# Nanobody variants against a Thalassotalea YqcC family protein

Target, a YqcC family protein from Thalassotalea: MNKSQQLKDLLVALQSELEVLALWQTELPSAAQLASTQPFCVDTLRFEQWLQFIFIPRISAMMDAKQPLPSQISLCPMAEESFKSHGEKAAKLINTIADIDELLSGQRHQTLFVQPQEFRL

Starting nanobody, numbered sequentially along the chain: EVQLVESGGGLVQPGGSLRLSCAASGGTISSYVIGWFRQAPGKEREFVAAIMSSIGLTAYADSVKGRFTISADNSKNTAYLQMNSLKPEDTAVYYCAKMLFGYASDWGQGTLVTVSS

Co-folded model of the target and the binder:
């Protein structure tokens, strides 16, 4: 399975984990939220909204256009902080984000819910 | 909780350079968007530059593009604002902020930059 197909599978998993936690929404953010004058819409979007409405569509468009994918990515530290209040319920979500980081950057900056590397039976 | 301390402000001649530092403690800067904002006397606080080091993105206000550079050194848990080609209109108190999506920003105490001949 090539990197692009692995990433597509991980983005599907990311959406699924957000849905399990009721963090995936059906309504678009308002035009005012998306036209924020603050960097990255940081003042108007929650992190799960930024993932749903900015990150996933941007990465998908880059794959569809066969553009180079980001190779310097470490979303997991921000995800761990943003989803702190969800506790263990966010474990699968955090692991999916860490898998995306590792696939794209070769690095895994995860501190919560770390799975053993020799997780083989 | 992450605490931010700004430093590096001072008096400089037009065309000069300064580097501001935003040192973090009690957590890691890679968990946040780190930004610089400024407030001149009698004006509202305005955005200057921001870095989301988690995905390598930077953003700049139009008034500083090409002159200012934001960076982060995760090993020192510090963000920097390199300010080159300074102008009198850059005179302001500069604030470092930590920003997390969906949360109110937290600000440092500010550091004064004065650009004057």
């Amino acid at each position: 399975m090539n990197k692009s197909q692995q990433l597509k599978d991980l983005l599907v998993a990311l959406q699924s984990e957000l849905e399990v936690l009721a963090l995936w929404q059906t309504e678009l953010p308002s035009a005012a939220q998306l036209a924020s004058t603050q960097p990255f819409c940081v003042d108007t979007l929650r992190f799960e909204q930024w993932l749903q409405f900015i990150f996933i569509p941007r990465i998908s468009a880059m794959m569809d256009a066969k553009q180079p994918l980001p190779s310097q990515i470490s979303l997991c530290p921000m995800a761990e902080e943003s989803f702190k209040s969800h506790g263990e319920k966010a474990a699968k979500l955090i692991n999916t984000i860490a898998d995306i980081d590792e696939l794209l950057s070769g690095q895994r900056h995860q501190t919560l819910f770390v799975q053993p590397q020799e997780f083989r039976l | 909780e992450v605490q931010l301390v700004e430093s590096g402000g001072g008096l400089v001649q037009p065309g000069g350079s300064l580097r501001l530092s935003c040192a973090a403690s009690g957590g890691t800067i890679s968990s946040y968007v780190i930004g610089w904002f400024r407030q001149a006397p009698g004006k509202e606080r305005e955005f200057v530059a921001a870095i989301m080091s988690s995905i390598g993105l930077t953003a700049y206000a139009d008034s500083v593009k090409g002159r200012f550079t934001i960076s982060a050194d995760n090993s020192k848990n510090t963000a920097y604002l390199q300010m080159n080609s300074l102008k009198p209109e850059d005179t302001a108190v500069y604030y470092c902020a930590k920003m997390l999506f969906g949360y109110a920003s937290d600000w440092g105490q500010g550091t004064l930059v004065t650009v004057s001949s």

All structures and changes in binding described here were computed, and none was checked by experiment.

## p.Ile55Asp and p.Met99Ser

In the starting nanobody, the first reference, Ile55 in CDR2 rested against target Trp50 and Ile73, and Met99 in CDR3 against target Val42. The calculation strongly disfavored the variant. It could not be placed reliably on the target, perhaps because both mutations put polar groups at hydrophobic contacts.

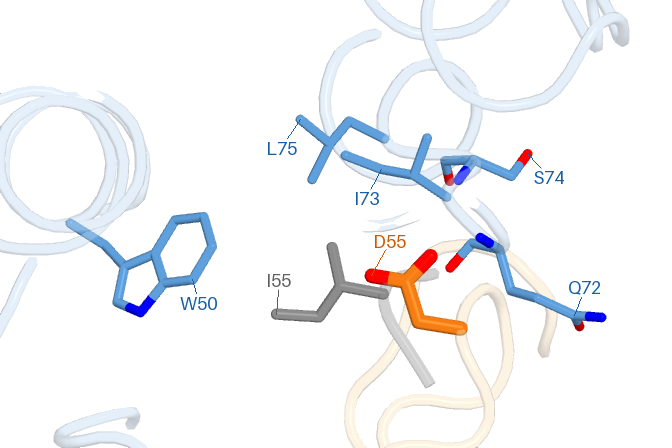
p.Ile55Asp laid onto the reference pose near target Trp50 and Ile73, with the old side chain gray, the new one orange and target residues blue. Throughout, dashed lines are the polar contacts of just the one model drawn; only those that persist from model to model count as bonds in the text.

## p.Ser30Arg

Ser30 in CDR1 only grazed target Pro77 and Met78. With arginine, the modelled interface improved, and this variant became the reference. Arg30 lay against target Pro77 and His109, so its length probably let it use surface that serine could not reach.

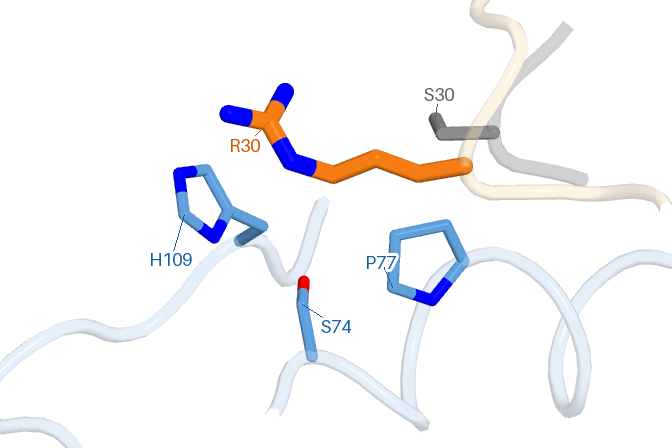
p.Ser30Arg with target Ser74, Pro77 and His109.

## p.Ser31Arg and p.Val33Ile

In CDR1, Ser31 hydrogen-bonded to the backbone of target Pro77, while Val33 touched target Phe40 and Val42. Predicted binding was stronger, and both mutations entered the reference.

Arg31 traded the hydrogen bond for packing against Pro77, and Ile33 kept valine's partners. Binder Met99 also gained target Pro39, and binder Leu100 gained target Met78. A snugger fit may explain the result, though neither mutation was tested alone.

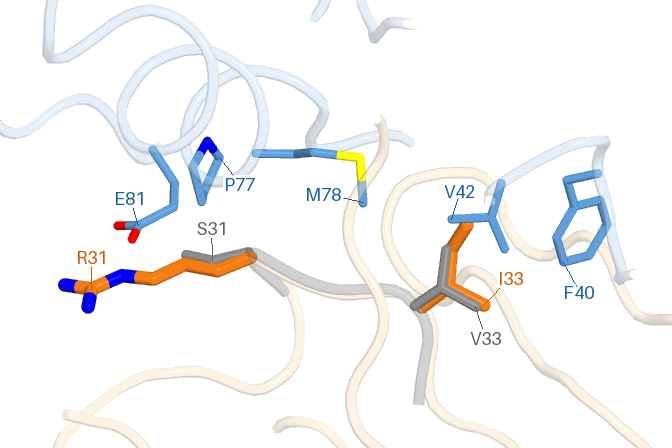
p.Ser31Arg and p.Val33Ile with target Phe40, Val42, Pro77 and Glu81.

## p.Leu57Ser

Leu57 in CDR2 leaned on target Phe40. The modelled interface deteriorated with serine, so the reference stayed. Ser57 still touched Phe40, but binder Ala59 no longer did, suggesting that the ring was less well covered in this background.

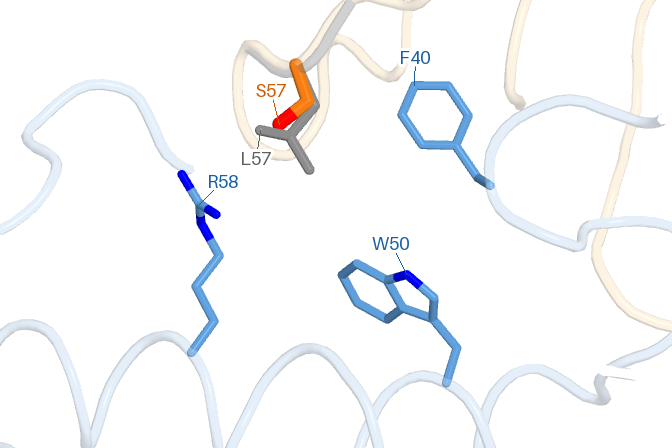
p.Leu57Ser with target Phe40, Trp50 and Arg58.

## p.Ser54Ala, p.Leu57Ser, p.Met99Leu and p.Tyr103Lys

In CDR2, Ser54 made a backbone hydrogen bond with target Ser74 and touched Leu75, while Leu57 met target Phe40. In CDR3, Met99 contacted target Pro39 and Val42, and Tyr103 brushed target Glu81, Ser82 and Lys84. The calculation favored the combination, which became the reference.

Ala54 and Ser57 preserved the old contacts, Leu99 retained only Val42, and Lys103 had no lasting partner. Binder Ile55 exchanged target Leu75 for Phe55, and binder Gly56 gained a backbone hydrogen bond with target Gln72. CDR2 may therefore have settled more closely. Since p.Leu57Ser had been disfavored alone, the other mutations apparently offset or removed its cost.

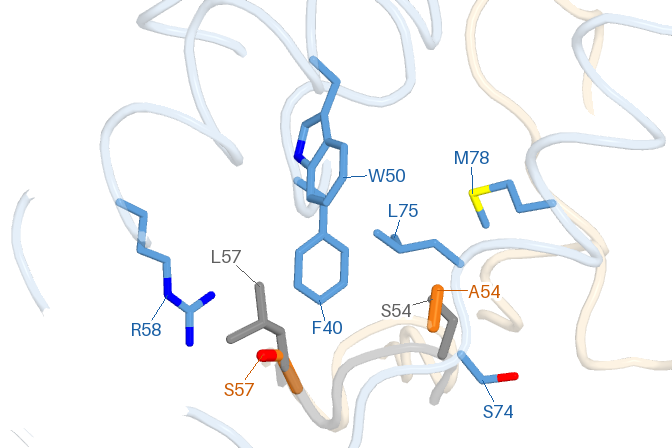
p.Ser54Ala and p.Leu57Ser with target Phe40, Ser74 and Leu75.

## p.Ser53His, p.Ala54Met, p.Ser57Trp and p.Phe101Leu

Binder Ser53 skimmed target Gln72, Ala54 met Ser74 and Leu75, and Ser57 touched Phe40. Phe101 in CDR3 sat in a target pocket formed by Phe40, Cys41, Val42, Leu45, Arg46, Phe47, Trp50 and Met78. Predicted binding was much weaker, and the variant was dropped.

Leu101 kept only Arg46 and Phe47, and His53 found no stable partner. Met54 extended to target Phe47, Trp50 and Met78, and Trp57 to Trp50 and Arg58, but binder Ile33, Ala50 and Met52 lost contacts. Extra bulk in CDR2 seemingly could not compensate for a poorly filled pocket.

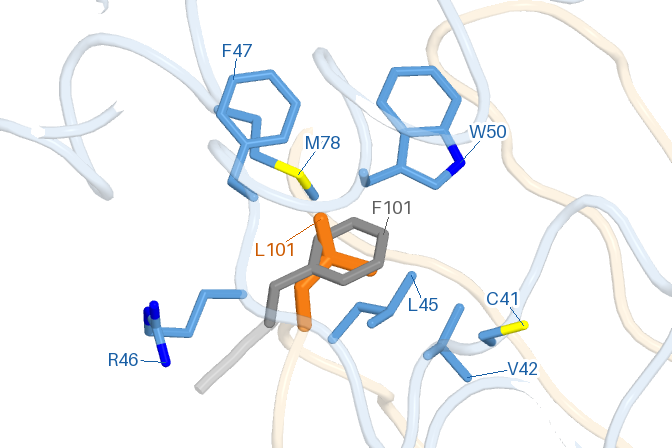
p.Phe101Leu with target Arg46, Phe47, Trp50 and Met78.

## p.Arg31Leu

In the current reference, Arg31 lay against target Pro77 and Glu81 and formed a salt bridge with the latter. The modelled interface deteriorated sharply, leaving the reference unchanged.

Leu31 touched only Pro77. Binder Leu100 also lost target Glu81, Arg30 lost Pro77 and Phe101 lost Cys41. The cost may have come from this wider loosening around Glu81, beyond the salt bridge itself.

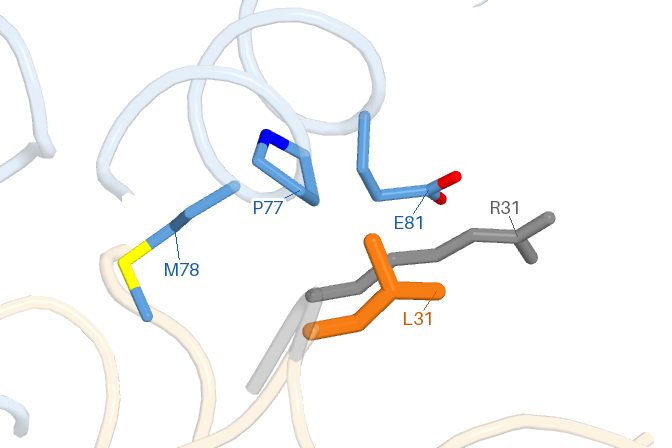
p.Arg31Leu with target Pro77, Met78 and Glu81.

## p.Ile33Lys

Binder Ile33 nestled against target Phe40 and Val42. Lysine was heavily disfavored by the calculation and was not kept. No dependable binding mode emerged, plausibly because burying a charge against these nonpolar residues was costly.

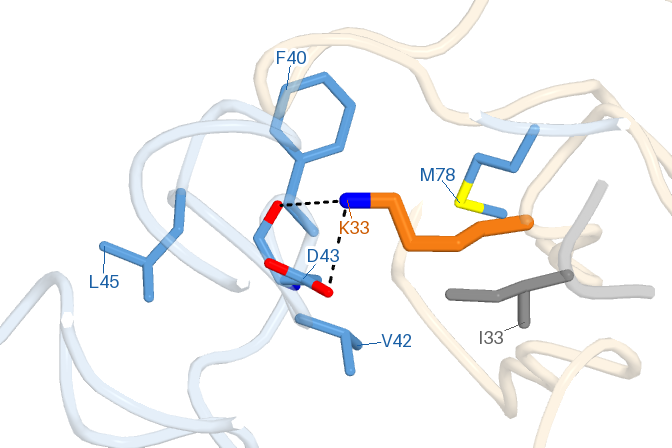
p.Ile33Lys with target Phe40, Val42 and Asp43.

## p.Arg31Gly, p.Ala54Arg, p.Gly56Ala and p.Phe101Tyr

Binder Arg31 paired with target Glu81, Ala54 and Gly56 made backbone hydrogen bonds with target Ser74 and Gln72, and Phe101 filled the pocket. Predicted binding became far weaker, and the reference stood. The variant's placement was too uncertain to read contacts from, so no single mutation could be blamed.

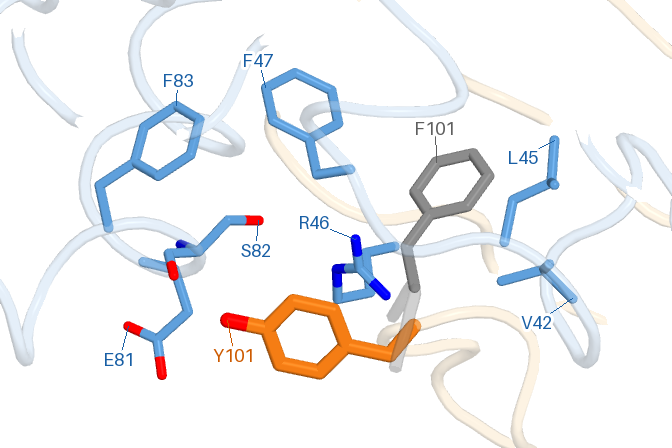
p.Phe101Tyr laid onto the reference pose near target Val42, Leu45, Arg46 and Phe47.

## p.Ser57Thr

Binder Ser57 touched target Phe40. Threonine left the modelled interface essentially unchanged, and serine was retained. Thr57 met the same ring, with no evident benefit from its extra methyl group.

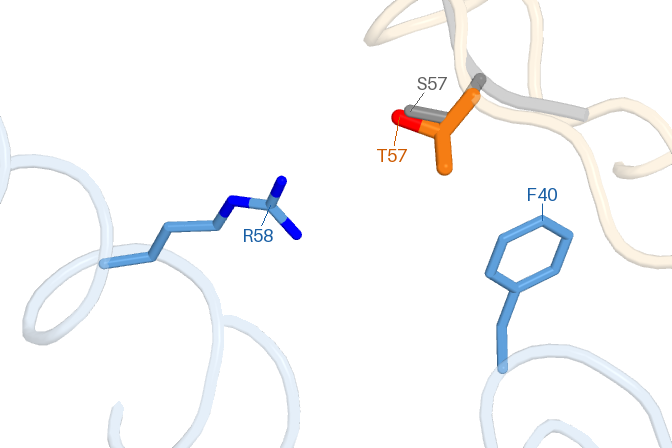
p.Ser57Thr with target Phe40 and Arg58.

## p.Ala54Ser and p.Leu100Gly

Binder Ala54 met target Ser74 and Leu75, and Leu100 in CDR3 lay across target Met78 and Glu81. The calculation strongly disfavored this pair, and neither was adopted.

Ser54 kept alanine's contacts, whereas Gly100 merely brushed target Val42. Binder Phe101 lost target Phe40, Ile55 lost Phe55, and Gly56 lost its hydrogen bond. Glycine probably removed packing and loosened CDR3, although the serine could have contributed.

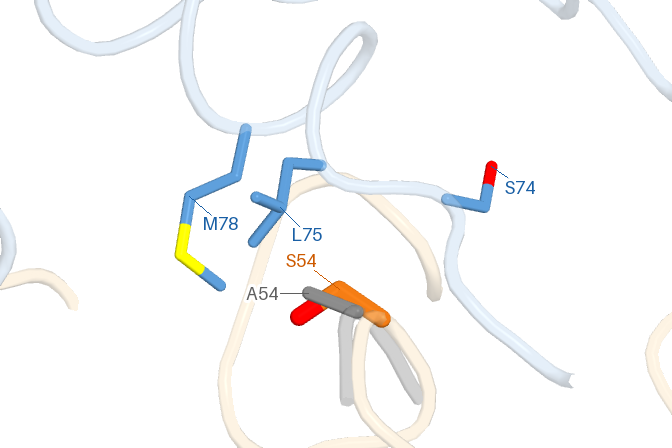
p.Ala54Ser with target Ser74, Leu75 and Met78.

## p.Phe101Leu

Binder Phe101 occupied the pocket between target Phe40, Phe47, Trp50 and Met78. With leucine as the only change, predicted binding was weaker, so phenylalanine stayed. Leu101 remained in the pocket but lost Phe40, Cys41 and Met78, suggesting that it was too small to replace the ring.

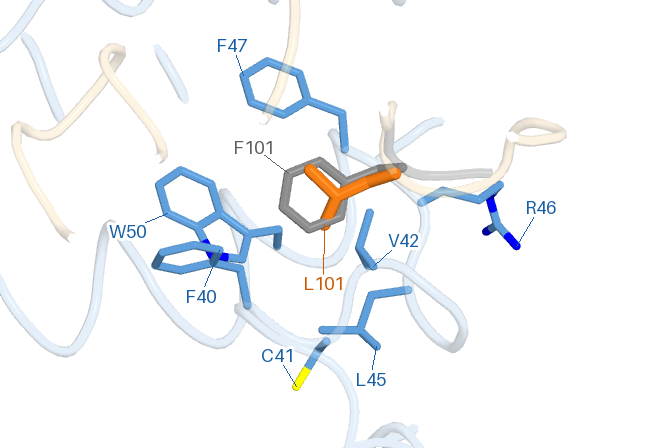
p.Phe101Leu with target Phe40, Cys41, Phe47 and Trp50.

## p.Ile33Tyr and p.Ser57Asp

Binder Ile33 and Ser57 both contacted target Phe40, and Ile33 also met Val42. The modelled interface deteriorated severely, and the variant was discarded. It had no credible position on the target. Tyrosine may have crowded the site, or aspartate may have been ill suited to lying beside Phe40.

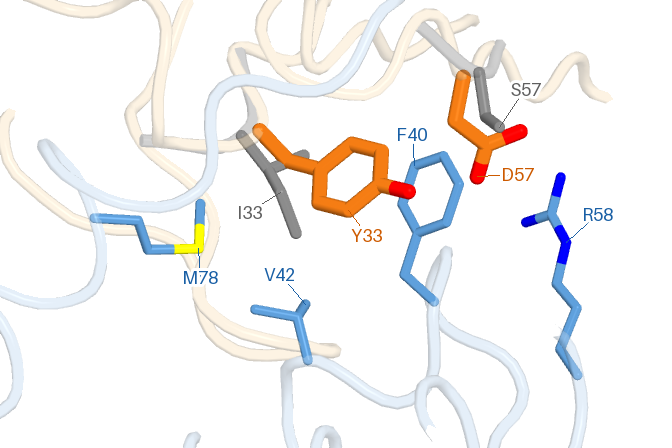
p.Ile33Tyr and p.Ser57Asp laid onto the reference pose near target Phe40, Val42 and Arg58.

## p.Arg31Leu, p.Tyr32Arg, p.Ser57Pro and p.Leu99Pro

Binder Arg31 engaged target Pro77 and Glu81, Tyr32 grazed Met78 and Glu81, Ser57 touched Phe40, and Leu99 touched Val42. This set was strongly disfavored by the calculation and was not carried forward. No trustworthy complex was obtained. Leu31 had already been costly alone, and the prolines may have distorted CDR2 and CDR3.

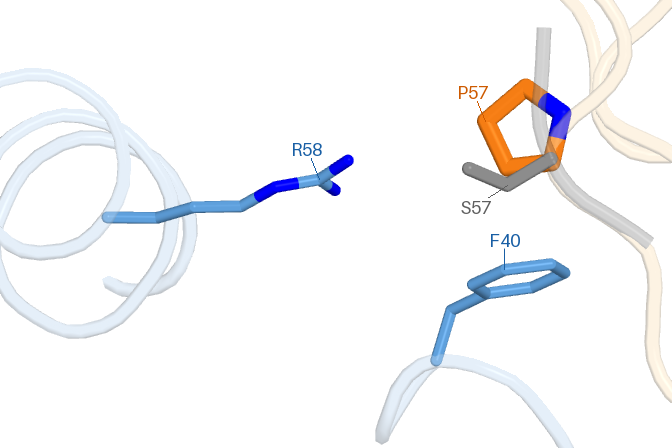
p.Ser57Pro laid onto the reference pose near target Phe40 and Arg58.

## p.Leu100Asp and p.Phe101Trp

Binder Leu100 covered target Met78 and Glu81, next to Phe101 in its pocket. Predicted binding was much weaker, and the reference held.

Asp100 made only glancing contact with target Val42, and Trp101 lacked the contacts with Phe40, Cys41 and Leu45. A new salt bridge from binder Arg31 to target Glu80 did not compensate. Aspartate was possibly repelled by Glu81, and tryptophan may have fitted the pocket poorly.

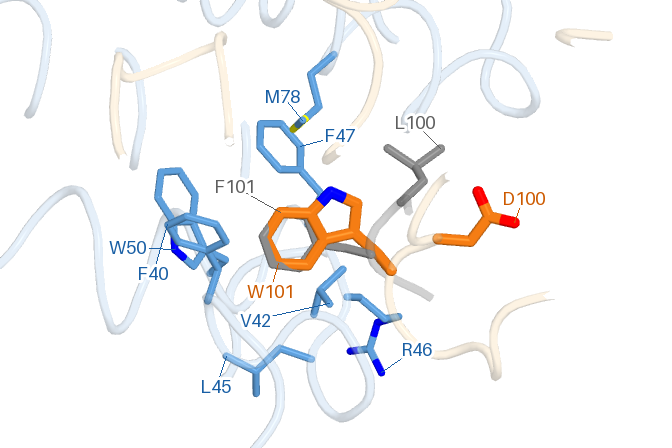
p.Leu100Asp and p.Phe101Trp with target Phe40, Phe47, Trp50 and Met78.

## p.Arg31Val and p.Phe101Tyr

Binder Arg31 contacted target Pro77 and formed the Glu81 salt bridge, while Phe101 filled the pocket without hydrogen bonding. The modelled interface improved, and the variant became the reference.

Tyr101 kept nearly all the ring's packing and added hydrogen bonds to target Trp50 and the Phe40 backbone. Val31 gave up the salt bridge but, unlike leucine, still touched both Pro77 and Glu81. Binder Arg30 lost a hydrogen bond to target His109. The tyrosine's hydrogen bonds offered a likely explanation, though the two mutations were not separated.

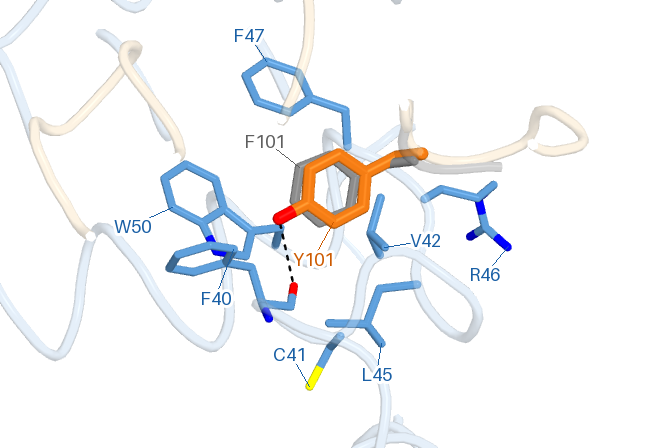
p.Phe101Tyr with target Phe40, Val42, Phe47 and Trp50.

## Final design

The last variant was the best overall, with a confidently modelled interface and much stronger predicted binding than the starting nanobody. It carried p.Ser30Arg, p.Ser31Val, p.Val33Ile, p.Ser54Ala, p.Leu57Ser, p.Met99Leu, p.Phe101Tyr and p.Tyr103Lys.

Final sequence: EVQLVESGGGLVQPGGSLRLSCAASGGTIRVYIIGWFRQAPGKEREFVAAIMSAIGSTAYADSVKGRFTISADNSKNTAYLQMNSLKPEDTAVYYCAKLLYGKASDWGQGTLVTVSS

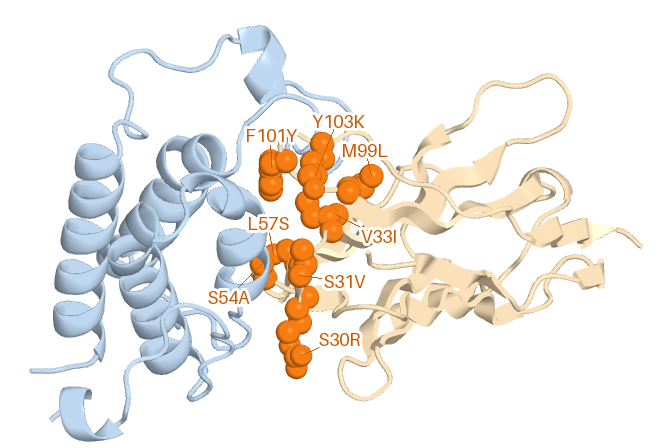
The final complex, with the target pale blue, the binder pale orange and side chains that differ from the start as orange spheres.

## What the predictions favored

The predictions favored an aromatic ring at binder position 101, in the target pocket around Phe40, Phe47, Trp50 and Met78. The best design used tyrosine, which could both fill it and hydrogen-bond. Aliphatic residues surrounded this anchor: Ile33 and Leu99 against target Val42, and Leu100 against target Met78 and Glu81.

In CDR2, the favored arrangement placed binder Met52 and Ile55 against target Trp50, with Ala54 and Gly56 bonding to the target backbone at Ser74 and Gln72. Serine and threonine served equally at position 57. In CDR1, Arg30 reached target Pro77 and His109, and position 31 did well with arginine or, alongside Tyr101, valine, both able to touch target Glu81.

The clearest mutations to avoid, each disfavored alone, were lysine at binder position 33 and leucine at 31 or 101. Aspartate at hydrophobic contacts, glycine at 100 and loop prolines appeared only in disfavored combinations, so their individual costs remained uncertain.